# Changing a nanobody against a bacterial DUF4404 domain-containing protein

Target sequence: MIQNTLNKIEERLKKTETVTEENRSELLNLVSELKGEIEELSKTHTEHAESITGFAAISTREATRQEKNPALLQLSIDGLAASVEGFETSHPTLVGVVNRICSMLANLGI

Starting nanobody, numbered sequentially along the chain: DVQLQESGGGLVQAGGSLRLSCAASGSIFSFFSSGWWRQAPGKEREFVARITRDGTTDLADSVKGRFTISIDSAENTLALQMNRLKPEDTAVYYCFAVSRGLYWGQGTQVTVSS

Predicted starting complex, target first:
């Protein structure tokens, strides 16, 4: 379920025409790292892993669509950033990956 | 679970003012961001205003210069000051908050008569 959602994010990033090749490559690398971090997190924090994955899916979809809704994109990115609050000490790599994804997706919506 | 409750809606003449408040079941400062969306009859819900925990604000172009969003720390509420109201501002106004999830209030009706 969670990993299937992450795979769909990767498929969307591979197909979208609204990103540069440099941004596509970097985002795909970050999502690959996220998949590993989410698998580990889901063993002990299943609901958090689901929230992170859900917001990642929504924010990627909104950042890469042709007709953007900037307010909805910002709301979804806020959710993604908020979903990892509290994990800074215990899961620093996860937090770093998510924050980088948030930054990149926010730039795509500008 | 976060619970949000709006208040302050009502009927006002065009050119008038209203102040909306949103009370939260926990500390308003615990949210990553919060704000307001609105929905007019037969239309999709649209963004009005957003404020982050660190005080950064965003407003929709249609309300810039007329609406102000703020956090009232003494009351533990989110506030929307609406000035120079127009009939097109008529809508149900929903408070939202973002933390580990996305939370919405039940809405408060604002009606601006011409």
């Amino acid at each position: 379920m969670i990993q299937n959602t992450l795979n769909k994010i990767e498929e969307r990033l591979k197909k979208t025409e609204t990103v540069t090749e440099e941004n596509r490559s970097e985002l795909l690398n970050l999502v690959s790292e996220l998949k590993g971090e989410i698998e580990e997190l889901s063993k002990t924090h299943t609901e958090h892993a689901e929230s992170i994955t859900g917001f990642a899916a929504i924010s990627t979809r909104e950042a890469t669509r042709q007709e953007k809704n900037p307010a909805l994109l910002q709301l979804s990115i806020d959710g993604l950033a908020a979903s990892v609050e509290g994990f800074e000490t215990s899961h620093p790599t996860l937090v770093g990956v998510v924050n980088r994804i948030c930054s990149m997706l926010a730039n795509l919506g500008i | 679970d976060v619970q949000l409750q709006e208040s302050g809606g009502g009927l006002v003449q065009a050119g008038g003012s209203l102040r909306l408040s949103c009370a939260a079941s926990g500390s308003i400062f615990s949210f990553f961001s919060s704000g307001w969306w609105r929905q007019a009859p037969g239309k999709e819900r649209e963004f009005v205003a957003r404020i982050t925990r660190d005080g950064t604000t965003d407003l929709a172009d249609s309300v810039k210069g007329r609406f102000t969003i703020s956090i009232d720390s003494a009351e533990n509420t989110l506030a929307l000051q609406m000035n120079r109201l127009k009939p097109e501002d008529t809508a149900v106004y929903y408070c939202f908050a973002v933390s580990r999830g996305l939370y919405w209030g039940q809405g408060t009706q604002v009606t601006v008569s011409s």

All structures and outcomes here were predicted by computer, and none was measured in an experiment.

## Phenylalanine 29 to serine, arginine 100 to histidine and glycine 101 to asparagine

In the nanobody's CDR3 loop, Arg100 packed against and hydrogen-bonded to target His48, while Gly101 grazed target Phe55. Phe29, in CDR1, made no stable contact. The triple mutant ranked better and became the current lead.

His100 lay against target His48 and Ser83, and both its backbone and Asn101 hydrogen-bonded to target Ser51. Ser29 found no steady partner. The new bonds may have helped, though this mutant alone could not separate the changes.

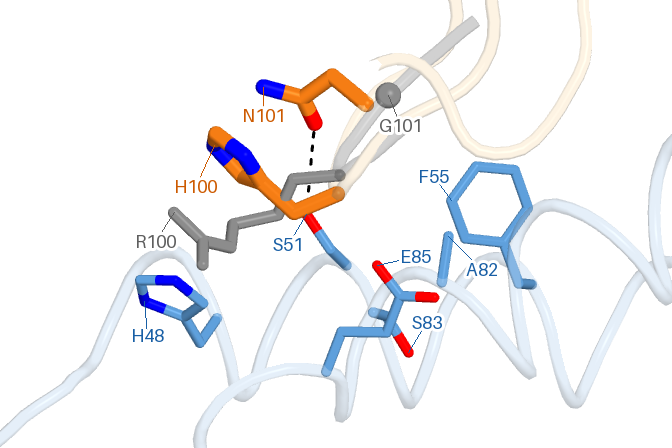
Arginine 100 to histidine and glycine 101 to asparagine, with old side chains gray, new ones orange, and target residues including His48, Ser51 and Ser83 blue. Only one of the repeated predictions is pictured each time, with dashes for its possible hydrogen bonds; the text follows the consensus of the predictions, so the two can differ.

## Asparagine 101 to glycine

This reversion removed the side chain bonded to target Ser51. The predicted effect was strongly negative. Gly101 only brushed target Phe55, and His100 traded target His48 for Glu85. Asparagine therefore mattered in this lead, perhaps through its hydrogen bond or by making the loop less flexible.

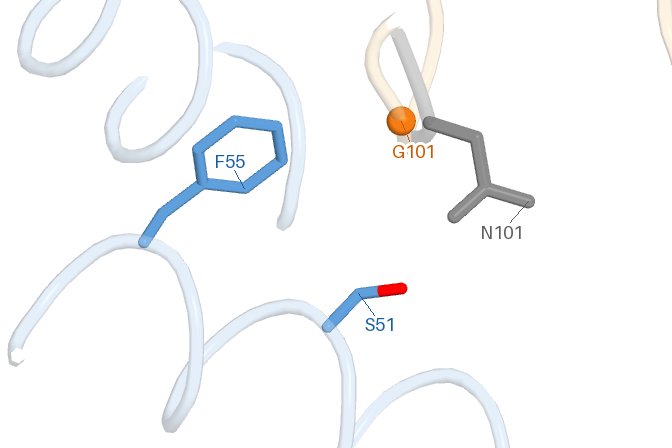
Asparagine 101 to glycine, with target Ser51 and Phe55.

## Arginine 50 to tyrosine

Arg50, in CDR2, rested against target Gln74 and formed a salt bridge with target Asp78. With tyrosine there, the mutant ranked far worse than the current lead. It could not be placed reliably on the target, plausibly because a neutral ring could not replace the charge pair.

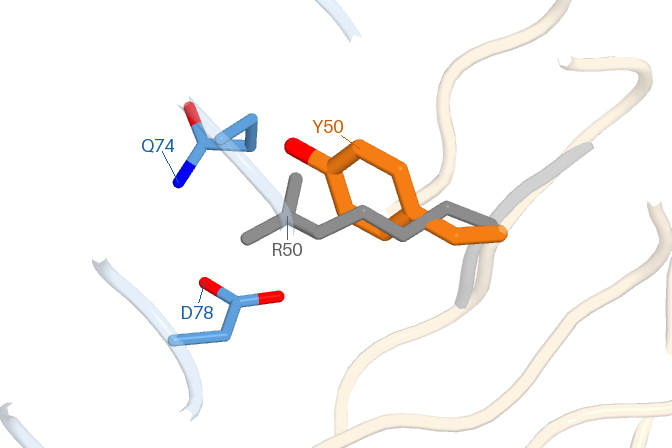
Arginine 50 to tyrosine, overlaid on the lead's pose, with target Gln74 and Asp78.

## Arginine 50 to threonine

Threonine put a short polar side chain where Arg50 had reached target Gln74 and Asp78. The change had a large negative predicted effect. No dependable structure emerged, but threonine probably lacked both the reach and the charge to engage the aspartate.

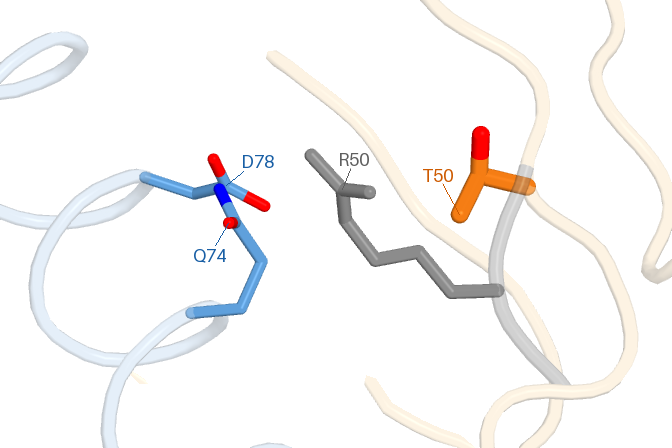
Arginine 50 to threonine, with target Gln74 and Asp78.

## Phenylalanine 32 to leucine

The ring of Phe32, in CDR1, covered target Asp78, Ala81, Ala82 and Glu85. Leucine ranked far worse and left the binding mode uncertain. Alanines make a shallow helix surface, which a broad ring may have covered better than a branched chain.

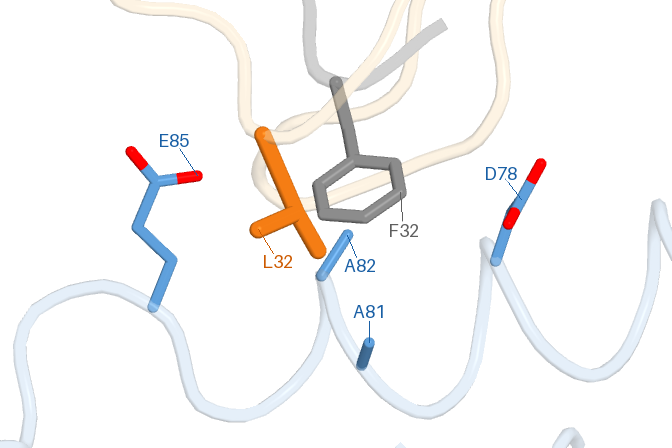
Phenylalanine 32 to leucine, with target Asp78, Ala81, Ala82 and Glu85.

## Arginine 50 to serine

Here a small hydroxyl side chain replaced the arginine paired with target Asp78. The mutant ranked far below the current lead, with no trustworthy placement. Since large and small neutral residues fared alike, loss of the salt bridge was a likelier cause than crowding.

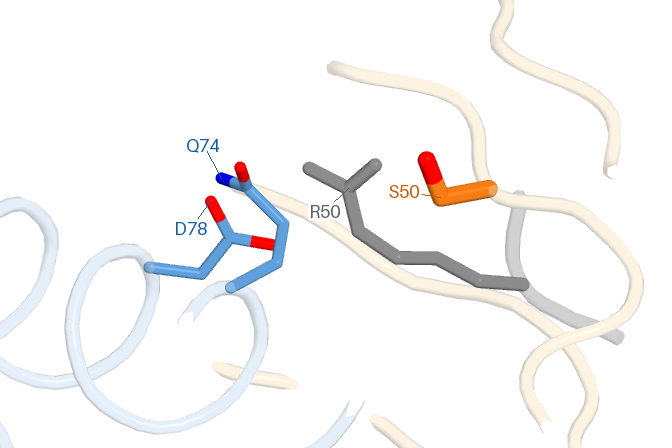
Arginine 50 to serine, with target Gln74 and Asp78.

## Serine 99 to histidine

Ser99, in CDR3, only skimmed target Gly79, Ala82 and Ser83. The predicted effect of histidine was positive, and this mutant became the current lead.

His99 itself held no steady contact. Its neighbor His100, however, gave up target His48 and Ser51, hydrogen-bonded to the backbone of target Ala82 and Glu85, and packed against that glutamate. The benefit seemed indirect, perhaps arising from a reshaped loop.

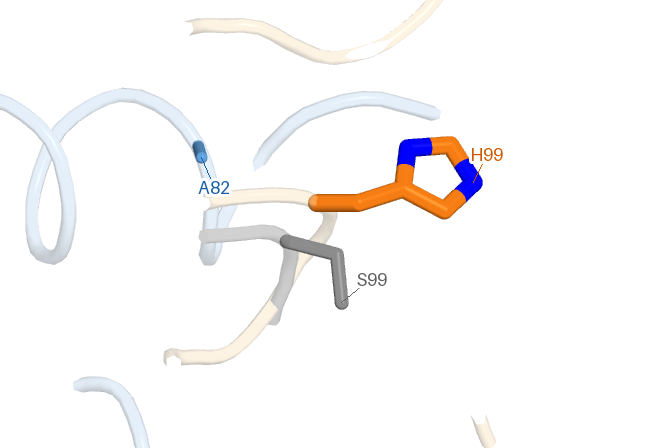
Serine 99 to histidine, with target Ala82.

## Phenylalanine 96 to tyrosine

Phe96, at the base of CDR3, leaned on target Leu75. Adding a hydroxyl to its ring gave a mutant that ranked better and took over as the current lead. Tyr96 touched the same leucine, so the contacts did not explain the gain.

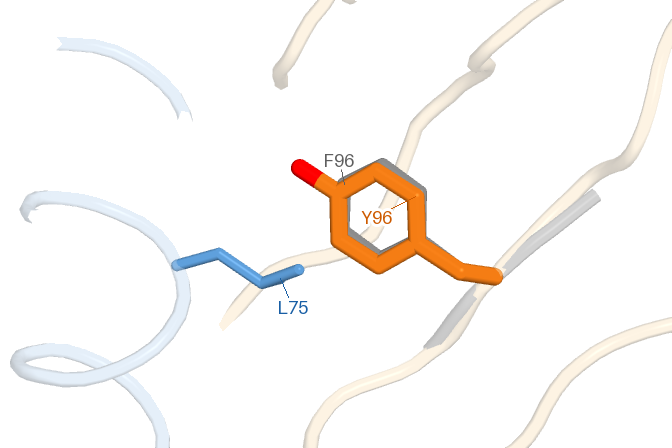
Phenylalanine 96 to tyrosine, with target Leu75.

## Phenylalanine 32 to lysine, arginine 50 to histidine and valine 98 to tryptophan

Phe32, Arg50 and the CDR3 residue Val98 all converged on target Asp78. Changing them together had a strongly negative predicted effect, and no convincing complex was found. A lost ring, a lost salt bridge or added bulk could each have contributed.

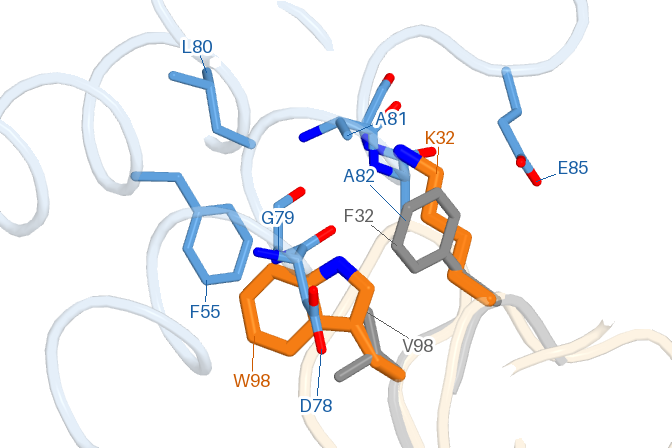
Phenylalanine 32 to lysine and valine 98 to tryptophan, overlaid on the lead's pose, with target residues including Asp78, Ala81 and Ala82.

## Leucine 102 to lysine

Leu102, in CDR3, sat against target Phe55 and Leu75. The lysine mutant ranked far worse, and its position on the target was unresolved. Pressing a charge against this hydrophobic patch was probably costly.

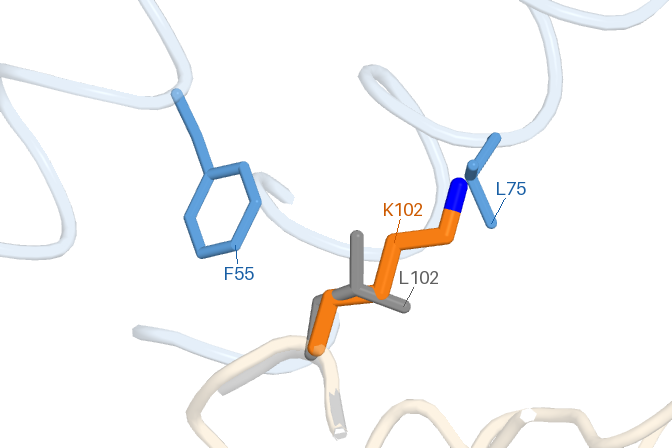
Leucine 102 to lysine, overlaid on the lead's pose, with target Phe55 and Leu75.

## Valine 98 to alanine

This change trimmed the valine that packed against target Asp78. Its predicted effect was large and negative. Ala98 still touched the aspartate, while His100 now used its own backbone to bond to that of target Ala82. These modest shifts hardly explained the drop, although valine may have filled space or braced the loop.

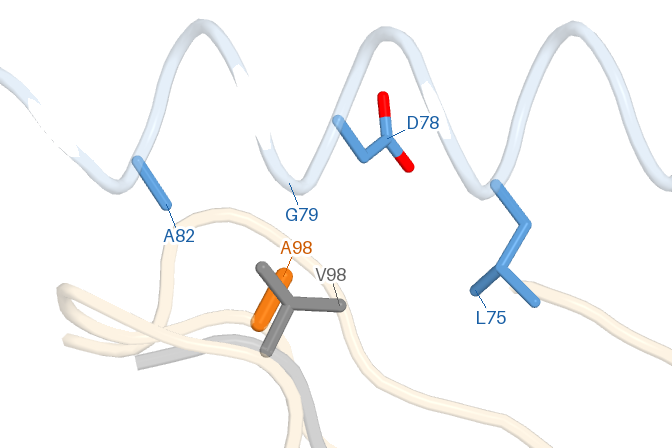
Valine 98 to alanine, with target Leu75, Asp78, Gly79 and Ala82.

## Arginine 53 to tyrosine

Arg53, in CDR2, formed a salt bridge with Glu85 in a target loop. Tyrosine ranked worse. It made no lasting contact, suggesting that this position depended on charge pairing.

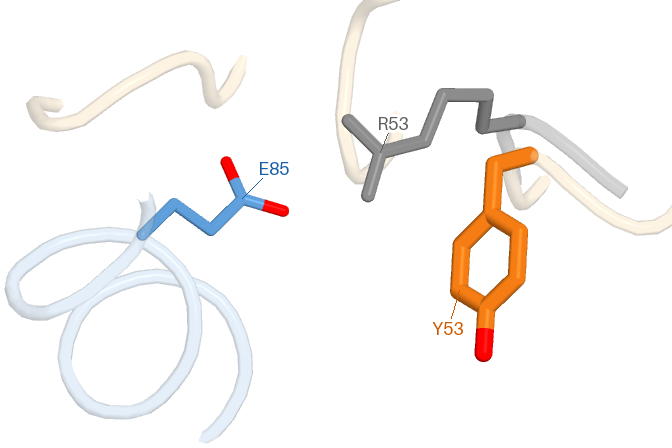
Arginine 53 to tyrosine, with target Glu85.

## Phenylalanine 32 to tryptophan, arginine 53 to lysine and histidine 100 to arginine

In the current lead, Phe32 covered target Asp78, Ala81 and Ala82, Arg53 paired with target Glu85, and His100 contacted target Ala82 and Glu85. The combined predicted effect of replacing them was negative.

Trp32 kept the old ring's contacts and added target Glu85, while Lys53 preserved the salt bridge. Arg100 hydrogen-bonded to the backbone of target Glu85 and, through its own backbone, to target Ser51. Losing the bond to target Ala82 may have mattered, but no single change could be blamed.

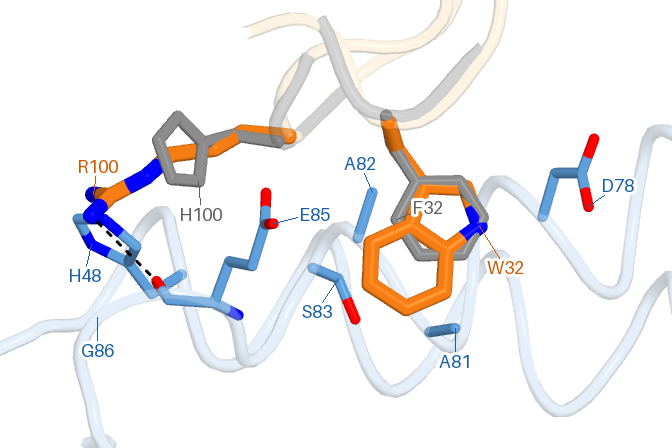
Phenylalanine 32 to tryptophan and histidine 100 to arginine, with target residues including Asp78, Ala82 and Glu85.

## Tyrosine 96 to arginine

Arginine replaced the ring that lay on target Leu75. This mutant ranked far worse and yielded no reliable binding geometry. A flexible, charged side chain was presumably a poor partner for the leucine, which had accommodated both aromatic residues.

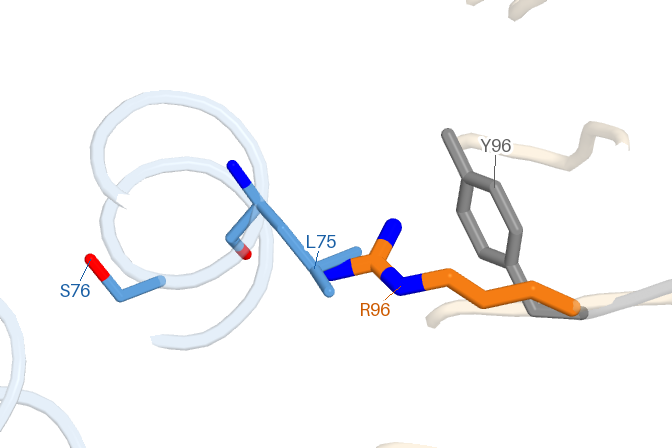
Tyrosine 96 to arginine, overlaid on the lead's pose, with target Leu75 and Ser76.

## Arginine 53 to leucine

A hydrophobic side chain took the place of the arginine paired with target Glu85. The ranking worsened. Leu53 had no stable partner, although Phe32 gained contact with target Glu85 and Asn101 regained a hydrogen bond to target Ser51. Those additions apparently did not make up for the salt bridge.

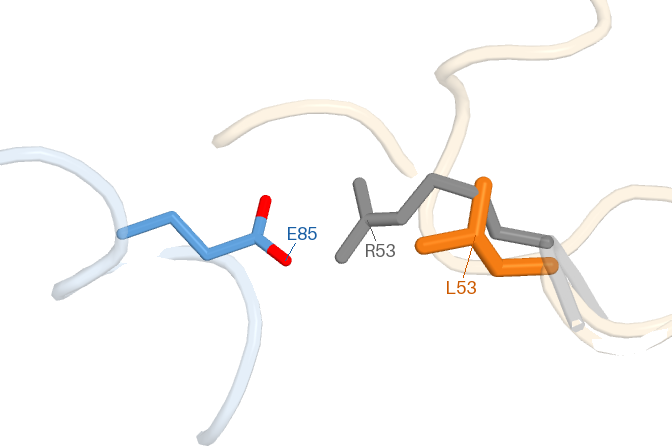
Arginine 53 to leucine, with target Glu85.

## Leucine 102 to tryptophan

This change enlarged the side chain resting on target Phe55 and Leu75. The predicted effect was about neutral, so the current lead was kept.

Trp102 retained both contacts, reached target Ile58 and Ser76, and hydrogen-bonded to the backbone of target Leu75. Asn101 also settled against target Phe55. The patch seemed to have room for a larger hydrophobic residue, but extra contacts did not raise the rank.

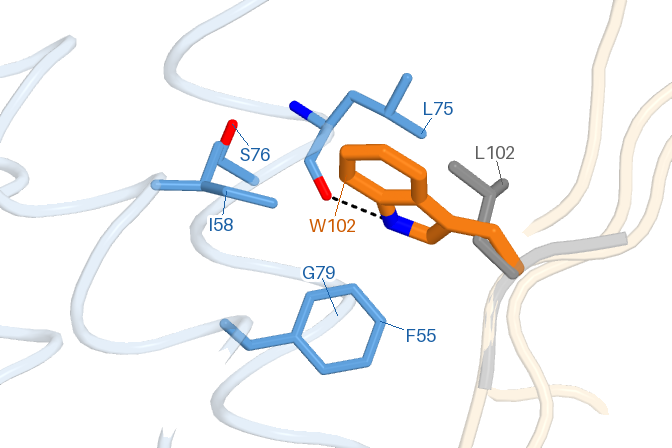
Leucine 102 to tryptophan, with target Phe55, Ile58, Leu75 and Ser76.

## Valine 98 to leucine, asparagine 101 to leucine and leucine 102 to arginine

Val98 met target Asp78, Asn101 lightly touched target Ser51 and Phe55, and Leu102 covered target Phe55 and Leu75. The triple mutant ranked far worse, with no credible arrangement on the target. Charge at position 102 was a plausible cause, given the lysine result, but the other changes may have contributed.

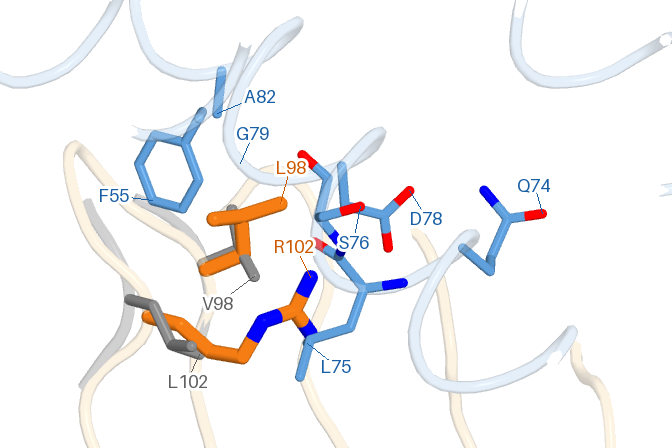
Valine 98 to leucine and leucine 102 to arginine, overlaid on the lead's pose, with target residues including Phe55, Leu75 and Asp78.

## The final design and what the predictions favor

Best design: DVQLQESGGGLVQAGGSLRLSCAASGSISSFFSSGWWRQAPGKEREFVARITRDGTTDLADSVKGRFTISIDSAENTLALQMNRLKPEDTAVYYCYAVHHNLYWGQGTQVTVSS

This nanobody ranked far better than the start and had a confidently predicted interface. It carried phenylalanine 29 to serine, phenylalanine 96 to tyrosine, serine 99 to histidine, arginine 100 to histidine and glycine 101 to asparagine.

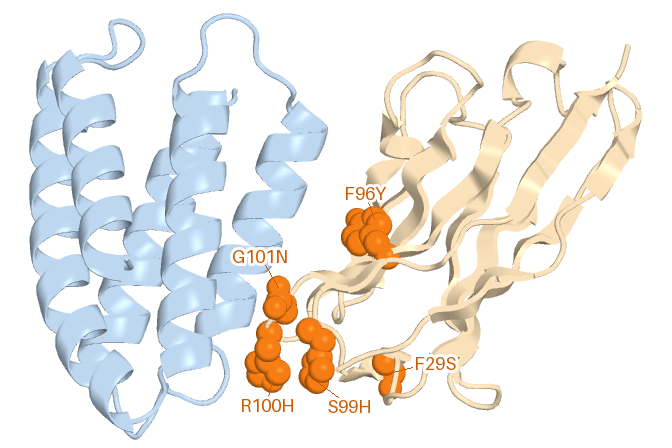
The final complex, with the target pale blue, the nanobody pale orange, and side chains that differ from the start as orange spheres.

The predictions favored hydrophobic cover for target Phe55, Ala71, Leu72 and Leu75. Framework residues Trp37, Phe47 and Trp104, which were never varied, supplied part of it. The rest came from an aromatic ring at nanobody position 96, preferably tyrosine, and leucine or tryptophan at 102.

They also favored positive partners for the target's acidic residues, with Arg50 facing target Asp78 and Arg53 facing target Glu85. Around that aspartate, the nanobody used the ring of Phe32, the branched chain of Val98 and a hydrogen bond from Ser33. In CDR3, the preferred combination was His99, His100 and Asn101, possibly as much for loop shape as for direct contact.

The changes to avoid in the nanobody, by these predictions, were neutral residues at 50 or 53, positive charges at 96 or 102, smaller side chains at 32 or 98, and glycine at 101.